# Designing a minibinder for phenol hydroxylase component P2

The target is phenol hydroxylase regulatory component P2, from Campylobacterales.

Target sequence: MSKSIALLCIQATDEGRVIAEAIKKDNEGIIVSNKPAMIQFEREGSIVVKAQSVSEALGRDWETDELQLVLISTGGQIDEDDDQFVVYWNN

Starting minibinder, 75 residues: SLKEKMIEFFRKINNFVRDFGKGKTYEEVLKEAFSLIEELKDLIEEVKGDEELLQIGLLGLGIFQEFVRQIIKNN

The predicted pose of the binder on its target:
């Protein structure tokens, strides 16, 4: 059985870089690639973006739907609620 | 609010990018893509007085236009 790689790409804005720090902390084994104007994340199975972690990193209340403003692309299925945004594969 | 409008429109674009081409012809995909570009330009004009939202809109427009250029290049 092969494992699928979850993919998440966000804009490399000031806010995007802070969000990226939160993502790195919350996703053990995540591979981060800095590319022109974007930050790419890859992880086996899933990538989680937690509203609490991002809010702490930004120093303000940040809601998961705000991710849409910096989102470039995803590779996987999306499970989003008020607490987190998850990109995942069912395998 | 204007921020909520931006979030929901970017959700629409992000869903288009994620699901692009499913059950649609090339012409249908391009027509929808260009319509979304025009809608985003209209939204940018609406948020012009909010510098943060304006910059988000302009950057998103550039990224989406590049995505559309790649669709054309690859077909």
């Amino acid at each position: 059985m092969s494992k699928s790689i979850a993919l998440l790409c966000i804009q490399a804005t000031d806010e995007g870089r802070v969000i990226a720090e939160a993502i790195k902390k919350d996703n053990e084994g995540i591979i981060v690639s800095n590319k022109p104007a974007m930050i790419q994340f890859e992880r086996e199975g899933s990538i989680v973006v937690k509203a609490q972690s991002v809010s702490e990193a930004l120093g303000r209340d940040w809601e998961t739907d705000e991710l849409q403003l910096v989102l470039i692309s995803t590779g996987g299925q999306i499970d989003e609620d008020d607490d987190q945004f998850v990109v995942y594969w069912n395998n | 609010s204007l921020k909520e409008k931006m979030i929901e429109f970017f959700r629409k674009i992000n869903n288009f990018v994620r699901d692009f081409g499913k059950g649609k012809t090339y012409e249908e995909v391009l027509k929808e893509a260009f319509s979304l570009i025009e809608e985003l330009k209209d939204l940018i004009e609406e948020v012009k007085g909010d510098e943060e939202l304006l910059q988000i809109g302009l950057l998103g427009l550039g990224i989406f236009q590049e995505f559309v250029r790649q669709i054309i290049k690859n077909n």

All structures and effects described here come from comparing computer predictions, not from measurement.

## Helix 1 and its neighbours on helix 3

The first trial makes the change N14V in binder helix 1, where N14 hydrogen bonds to the backbone and side chain of target Q68 and rests against L71. Does this raise, lower or preserve predicted binding?

It lowers it sharply, and the variant has no reliable position on the target. Valine's side chain cannot form hydrogen bonds, which probably explains the loss. The start remains the parent sequence, the best design so far and the basis for the next trial.

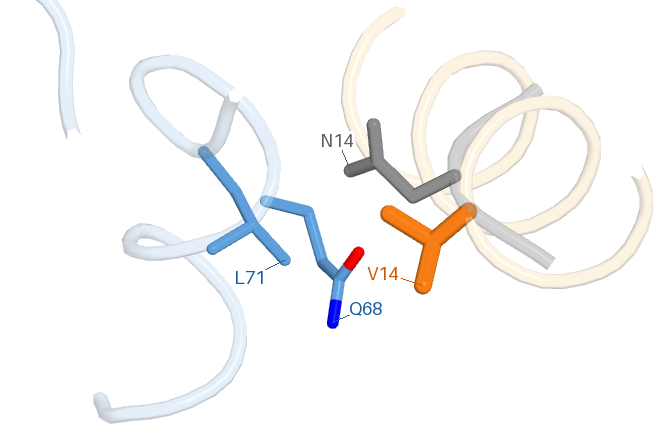
N14V laid onto the parent's pose, with the old side chain gray, the new one orange, and target Q68 and L71 blue. Throughout, dashed lines are the polar contacts of just the one model drawn; the text goes by what most predictions agree on, which may be fewer bonds.

The next trial combines I7Y, E52N and G60N. Binder I7 nestles among target D65, E66, Q68 and L69; on helix 3, E52 lies near the like-charged target E15, and G60 has no regular partner. Is predicted binding gained or reduced?

It is greatly reduced, and no convincing complex emerges. Tyrosine may be too bulky for position 7, but the three effects cannot be separated.

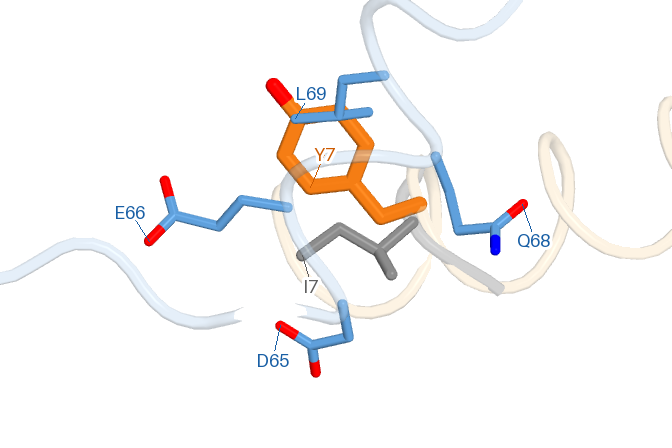
I7Y laid onto the parent's pose beside target D65, E66, Q68 and L69.

Binder F10 lies against target Q68 and L69. Would an F10L variant be expected to lose its grip?

Yes, its predicted grip loosens greatly, and its placement becomes uncertain. Leucine is also hydrophobic, so the site probably needs the size or flat face of the aromatic ring.

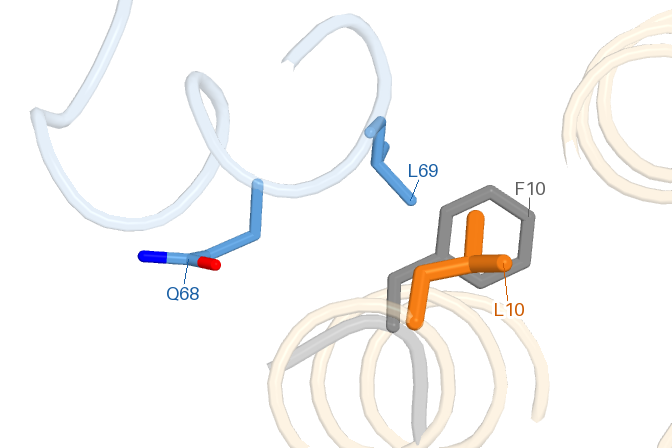
F10L laid onto the parent's pose beside target Q68 and L69.

Binder M6 only grazes target L69. Would M6Y help or hurt the modelled interaction?

It hurts badly, leaving no dependable bound arrangement. A rigid ring may not fit where flexible methionine does.

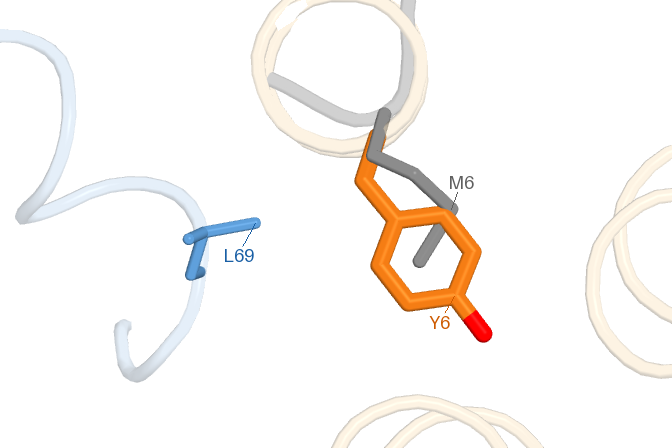
M6Y beside target L69.

Binder E4, on helix 1, makes no consistent contact with the target. How does predicted affinity respond to E4K?

Predicted affinity rises steeply. K4 forms salt bridges with target E63 and D65, and binder M6 now settles against target L69. Replacing a negative charge with a positive one beside this acidic patch probably turns repulsion into attraction. E4K joins the parent sequence.

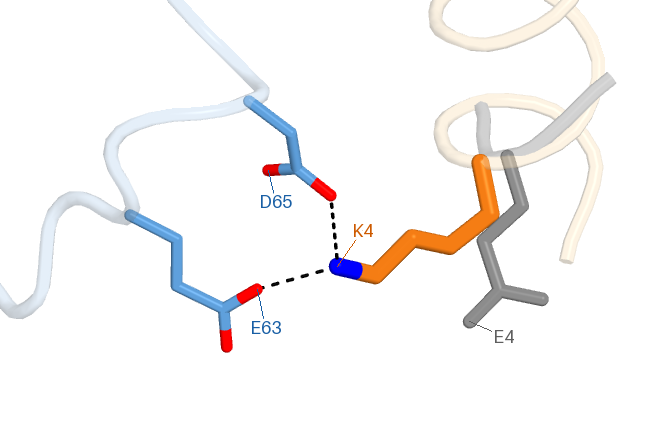
E4K beside target E63 and D65.

I7S puts serine where the binder's isoleucine meets target D65, E66, Q68 and L69. Does it raise, lower or preserve predicted binding?

It lowers it greatly, and the binder finds no settled position. Small, polar serine probably cannot replace the nonpolar surface that isoleucine presses against the target helix.

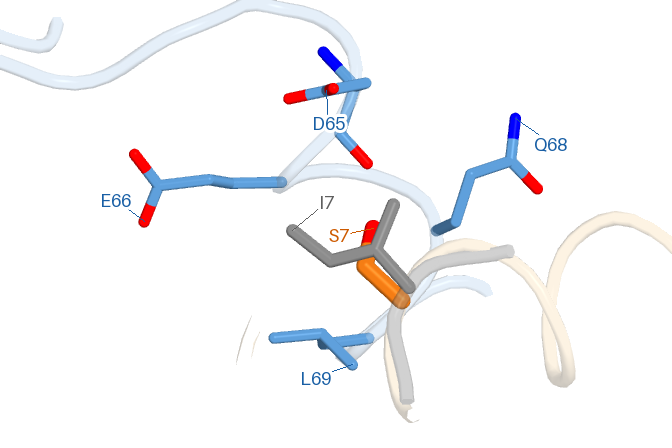
I7S laid onto the parent's pose beside target D65, E66, Q68 and L69.

## Contacts with target E80 and Q11

Binder R11 leans on target Q68 and forms a salt bridge with E80. Is predicted binding gained or reduced with R11Y?

It is much reduced. Y11 touches target D65, Q68 and E80 and hydrogen bonds to E80, but the salt bridge disappears, as does binder I7's contact with target Q68. These losses seem to outweigh any relief from binder E8 no longer lying near target D65.

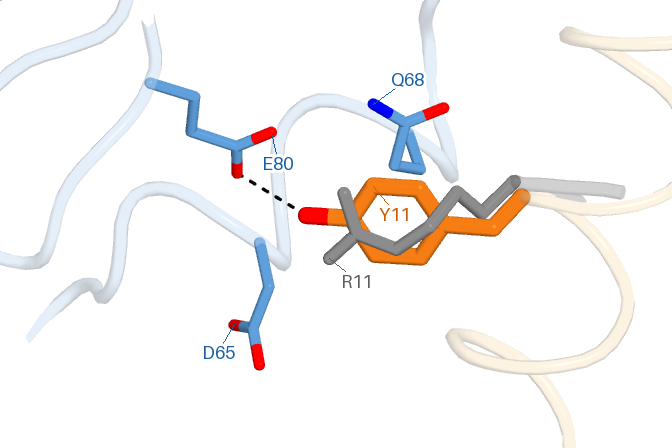
R11Y beside target D65, Q68 and E80.

On helix 3, binder L59 rests against target Q11. Would an L59G variant be expected to lose its grip?

No, its predicted grip stays about the same. G59 hardly reaches target Q11, while binder I63 gains a contact with target I72. Either the leucine contributes little or the new contact compensates. The parent sequence keeps L59.

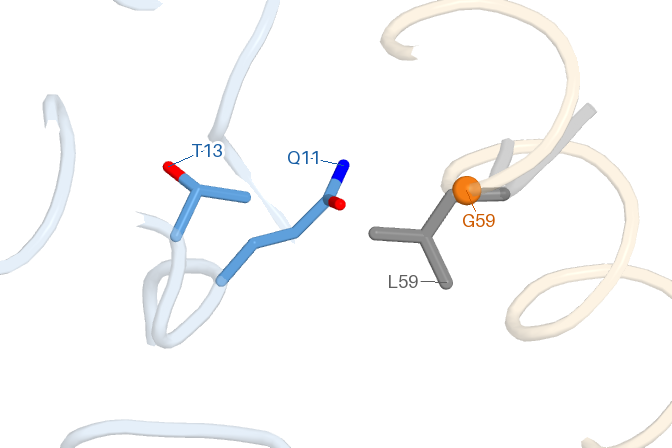
L59G beside target Q11 and T13.

R11K replaces the binder arginine that touches target Q68 and pairs with E80 with another positive residue. Would it help or hurt the modelled interaction?

It hurts a great deal. K11 still touches target Q68 but makes no salt bridge with E80. Charge alone appears insufficient without arginine's longer reach and broad guanidinium group.

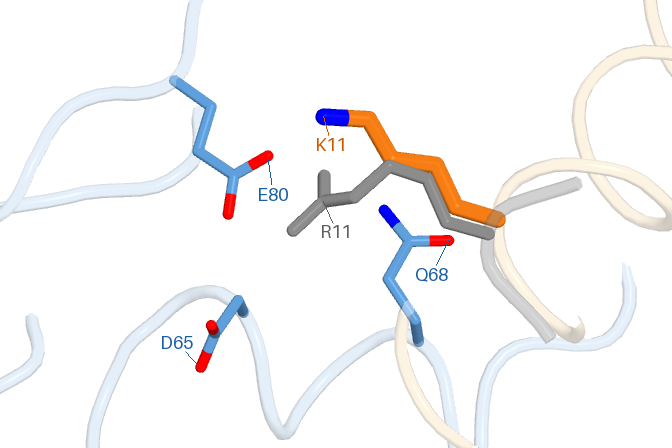
R11K beside target D65, Q68 and E80.

R11Q offers the same target partners, Q68 and E80, a neutral amide in place of arginine. What happens to predicted affinity?

It falls steeply, and the complex is no longer well defined. Glutamine is shorter and uncharged, so this result also fits a need for the salt bridge to target E80.

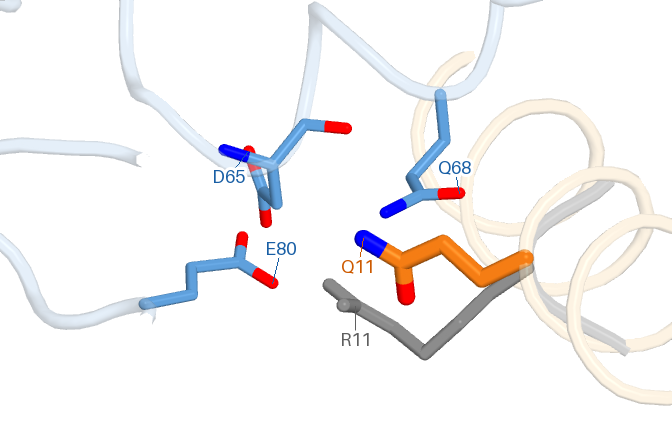
R11Q laid onto the parent's pose beside target D65, Q68 and E80.

## Around target L69 and L71

F10Q replaces the binder ring that covers target Q68 and L69. Does it raise, lower or preserve predicted binding?

It lowers it substantially, although Q10 touches both residues and binder I63 picks up target I72. Touching the same partners is apparently not enough: like leucine, glutamine probably covers this surface less well than a broad ring.

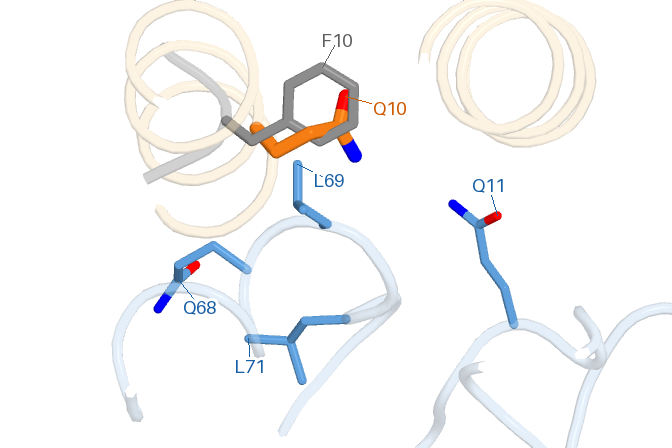
F10Q beside target Q11, Q68, L69 and L71.

In the parent sequence, binder M6 sits against target L69. Is predicted binding gained or reduced with M6H?

It is heavily reduced, with no trustworthy placement for the binder. Histidine and tyrosine both bring a stiff ring with polar atoms, which may suit this leucine contact less well than a pliable, nonpolar chain.

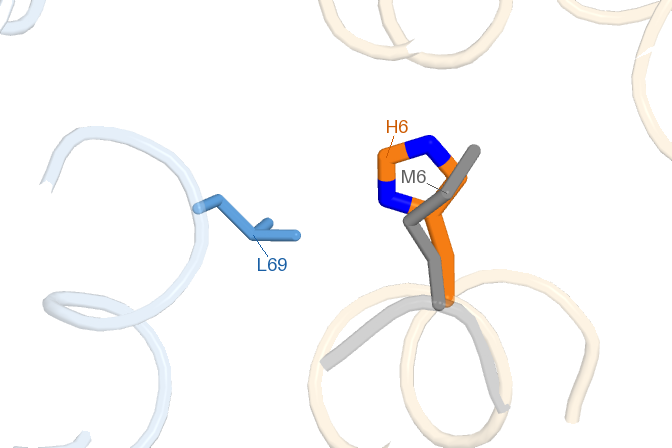
M6H laid onto the parent's pose beside target L69.

K3F, I7L and L59R come together. Binder K3 forms a salt bridge with target E66, touches E66 and L69, and lies near the target's positive R60. Binder I7 meets target D65, E66, Q68 and L69, and binder L59 meets target Q11. Would this variant be expected to lose its grip?

Yes, its predicted grip loosens severely, and its position is unresolved. Losing the salt bridge or reshaping position 7 could be responsible, but no change is isolated.

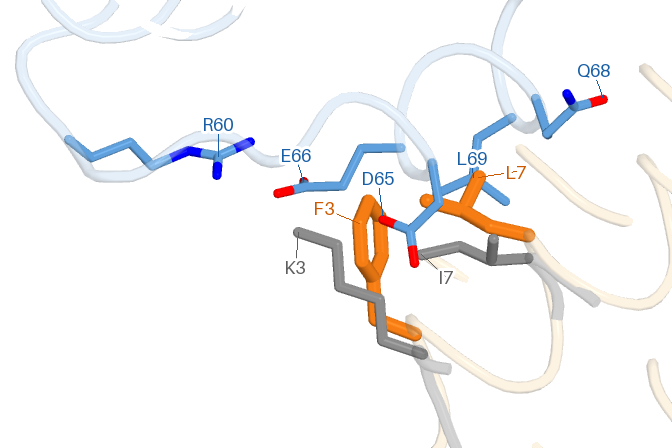
I7L and K3F laid onto the parent's pose beside target R60, D65, E66, Q68 and L69.

Binder G60, on helix 3, has no side chain and no lasting target contact. Would G60K help or hurt the modelled interaction?

It helps. K60 donates a hydrogen bond to the backbone of target L71, so lysine's length probably lets it span a gap that glycine leaves open. G60K joins E4K in the parent sequence.

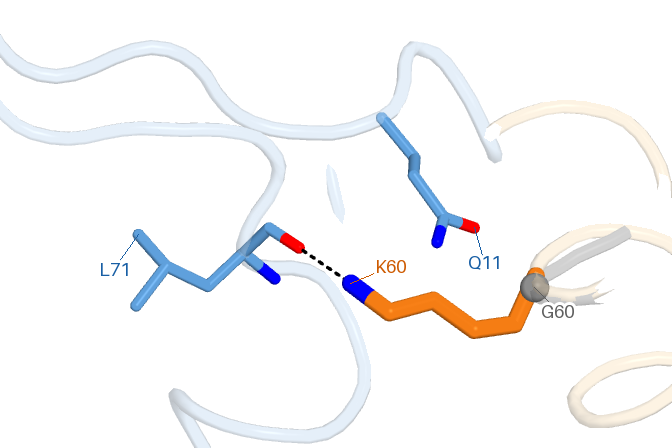
G60K beside target Q11 and L71.

## The target's strands and the binder's loop

The next trial combines M6F, R18V and K60F. Binder M6 touches target L69, R18 rests on target I78, and K60 bonds to the backbone of target L71. How does predicted affinity respond?

It falls sharply, and no clear binding arrangement remains. Phenylalanine cannot make lysine's hydrogen bond, valine may fall short of target I78, and position 6 again receives a ring. Any of these could contribute.

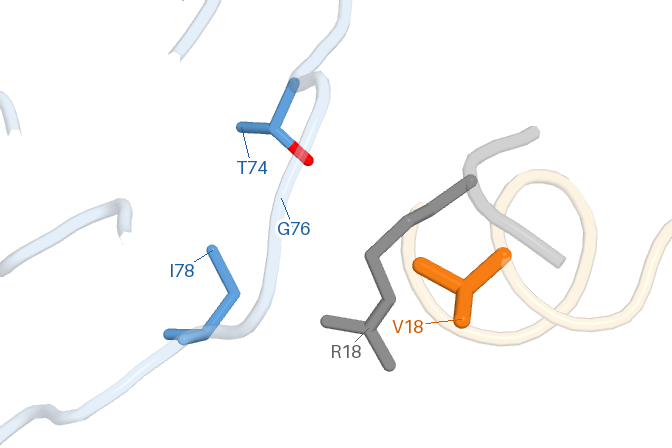
R18V laid onto the parent's pose beside target T74, G76 and I78.

L59D places an acidic side chain where the binder's leucine touches target Q11. Does it raise, lower or preserve predicted binding?

It roughly preserves it. D59 only brushes target Q11, which suggests, together with the glycine result, that this contact matters little. The parent sequence is unchanged.

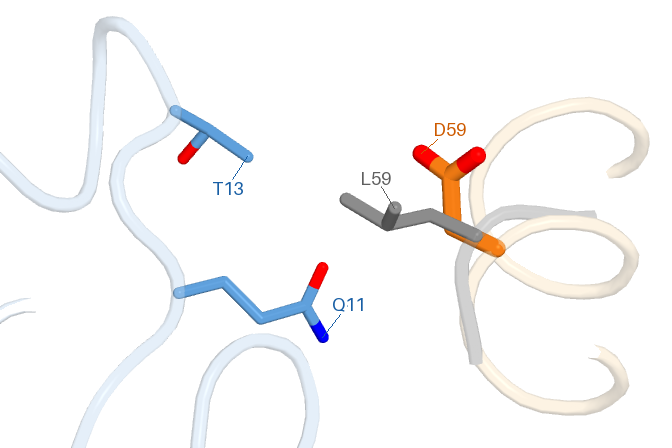
L59D beside target Q11 and T13.

Now L59D is combined with G21D and K24Q. Binder L59 touches target Q11, while G21 and K24 sit in a binder loop with no persistent target contact. Is predicted binding gained or reduced?

It is gained, and all three changes enter the parent sequence. D21 and Q24 still have no regular partners and D59 only skims target Q11, so the contacts do not explain the gain. Since L59D alone makes little difference, one or both loop changes probably contribute, perhaps in concert with it.

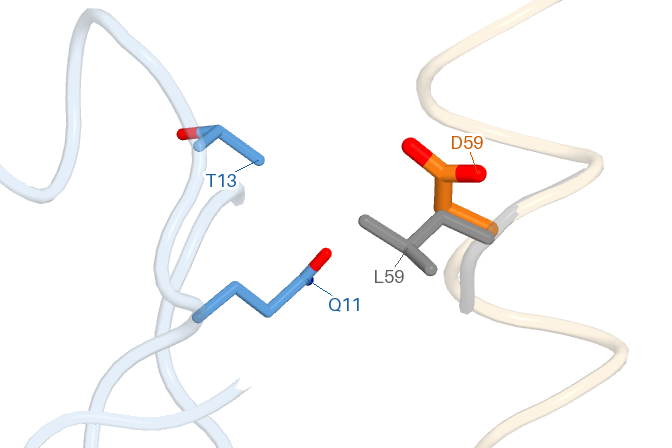
L59D in the combined variant, beside target Q11 and T13.

R11P puts proline in place of the binder arginine that meets target Q68 and E80. Would this variant be expected to lose its grip?

Yes, its predicted grip is far weaker. P11 still touches target Q68, but the salt bridge is gone, binder M6 loses target L69, and binder I7 loses target Q68. Binder E8 also leaves the vicinity of target D65. These wider shifts suggest that proline disturbs helix 1 as well.

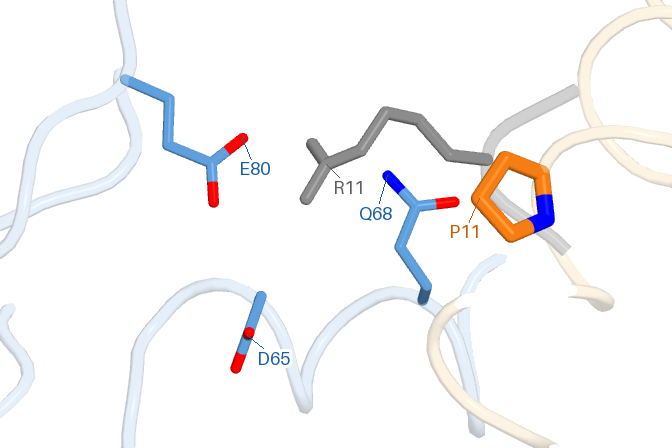
R11P beside target D65, Q68 and E80.

F10M, R18Q and I63N are made together. Binder F10 covers target Q68 and L69, R18 touches target I78, and I63, on helix 3, lies against target Q11 and I72. Would the combination help or hurt the modelled interaction?

It hurts greatly. M10 keeps both partners, and Q18 instead touches and hydrogen bonds to target T74. However, N63 scarcely reaches target Q11, and binder K3 loses target L69. Poorer nonpolar packing is a plausible cause, though no single change can be blamed.

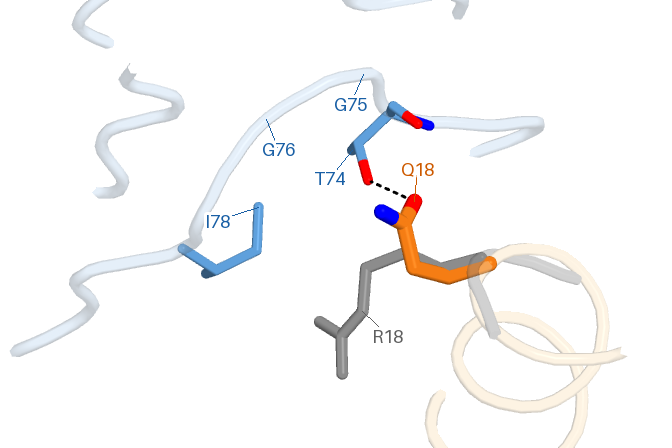
R18Q beside target T74, G75, G76 and I78.

## The whole interface

The best design carries E4K, G21D, K24Q, L59D and G60K. Its interface is confidently modelled, and its predicted binding is far better than that of the start.

Final sequence: SLKKKMIEFFRKINNFVRDFDKGQTYEEVLKEAFSLIEELKDLIEEVKGDEELLQIGLDKLGIFQEFVRQIIKNN

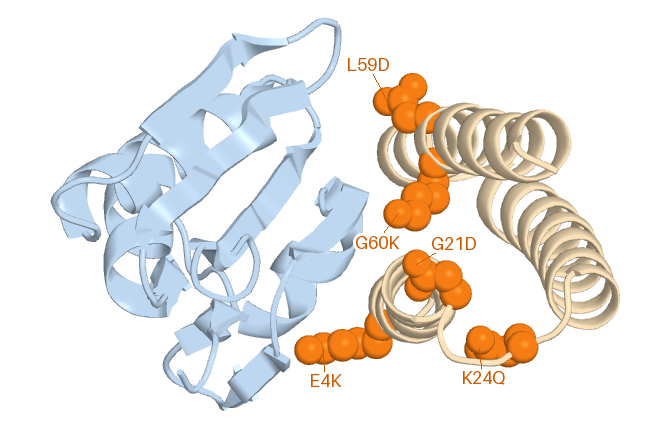
The final complex, with the target pale blue, the binder pale orange, and side chains that differ from the start as orange spheres.

The predictions favor a binder whose helix 1 lays nonpolar side chains around target Q68 and L69: flexible methionine at 6, isoleucine at 7 and phenylalanine at 10. Beside these, they favor asparagine at 14 to hydrogen bond with target Q68, arginine at 11 to pair with target E80, and lysine at 4 to meet target E63 and D65. On helix 3, they favor lysine at 60, which reaches the backbone of target L71.

Binder position 59 tolerates glycine or aspartate, and the loop changes are favored in combination with L59D for unclear reasons. Binder K3, R18 and I63 also make contacts, but they are changed only in groups, so their individual worth is uncertain.

The predictions argue against glutamate at binder position 4, rings at 6, a small polar residue at 7, losing the ring at 10, losing the hydrogen bonds at 14, and replacing arginine at 11, even with lysine.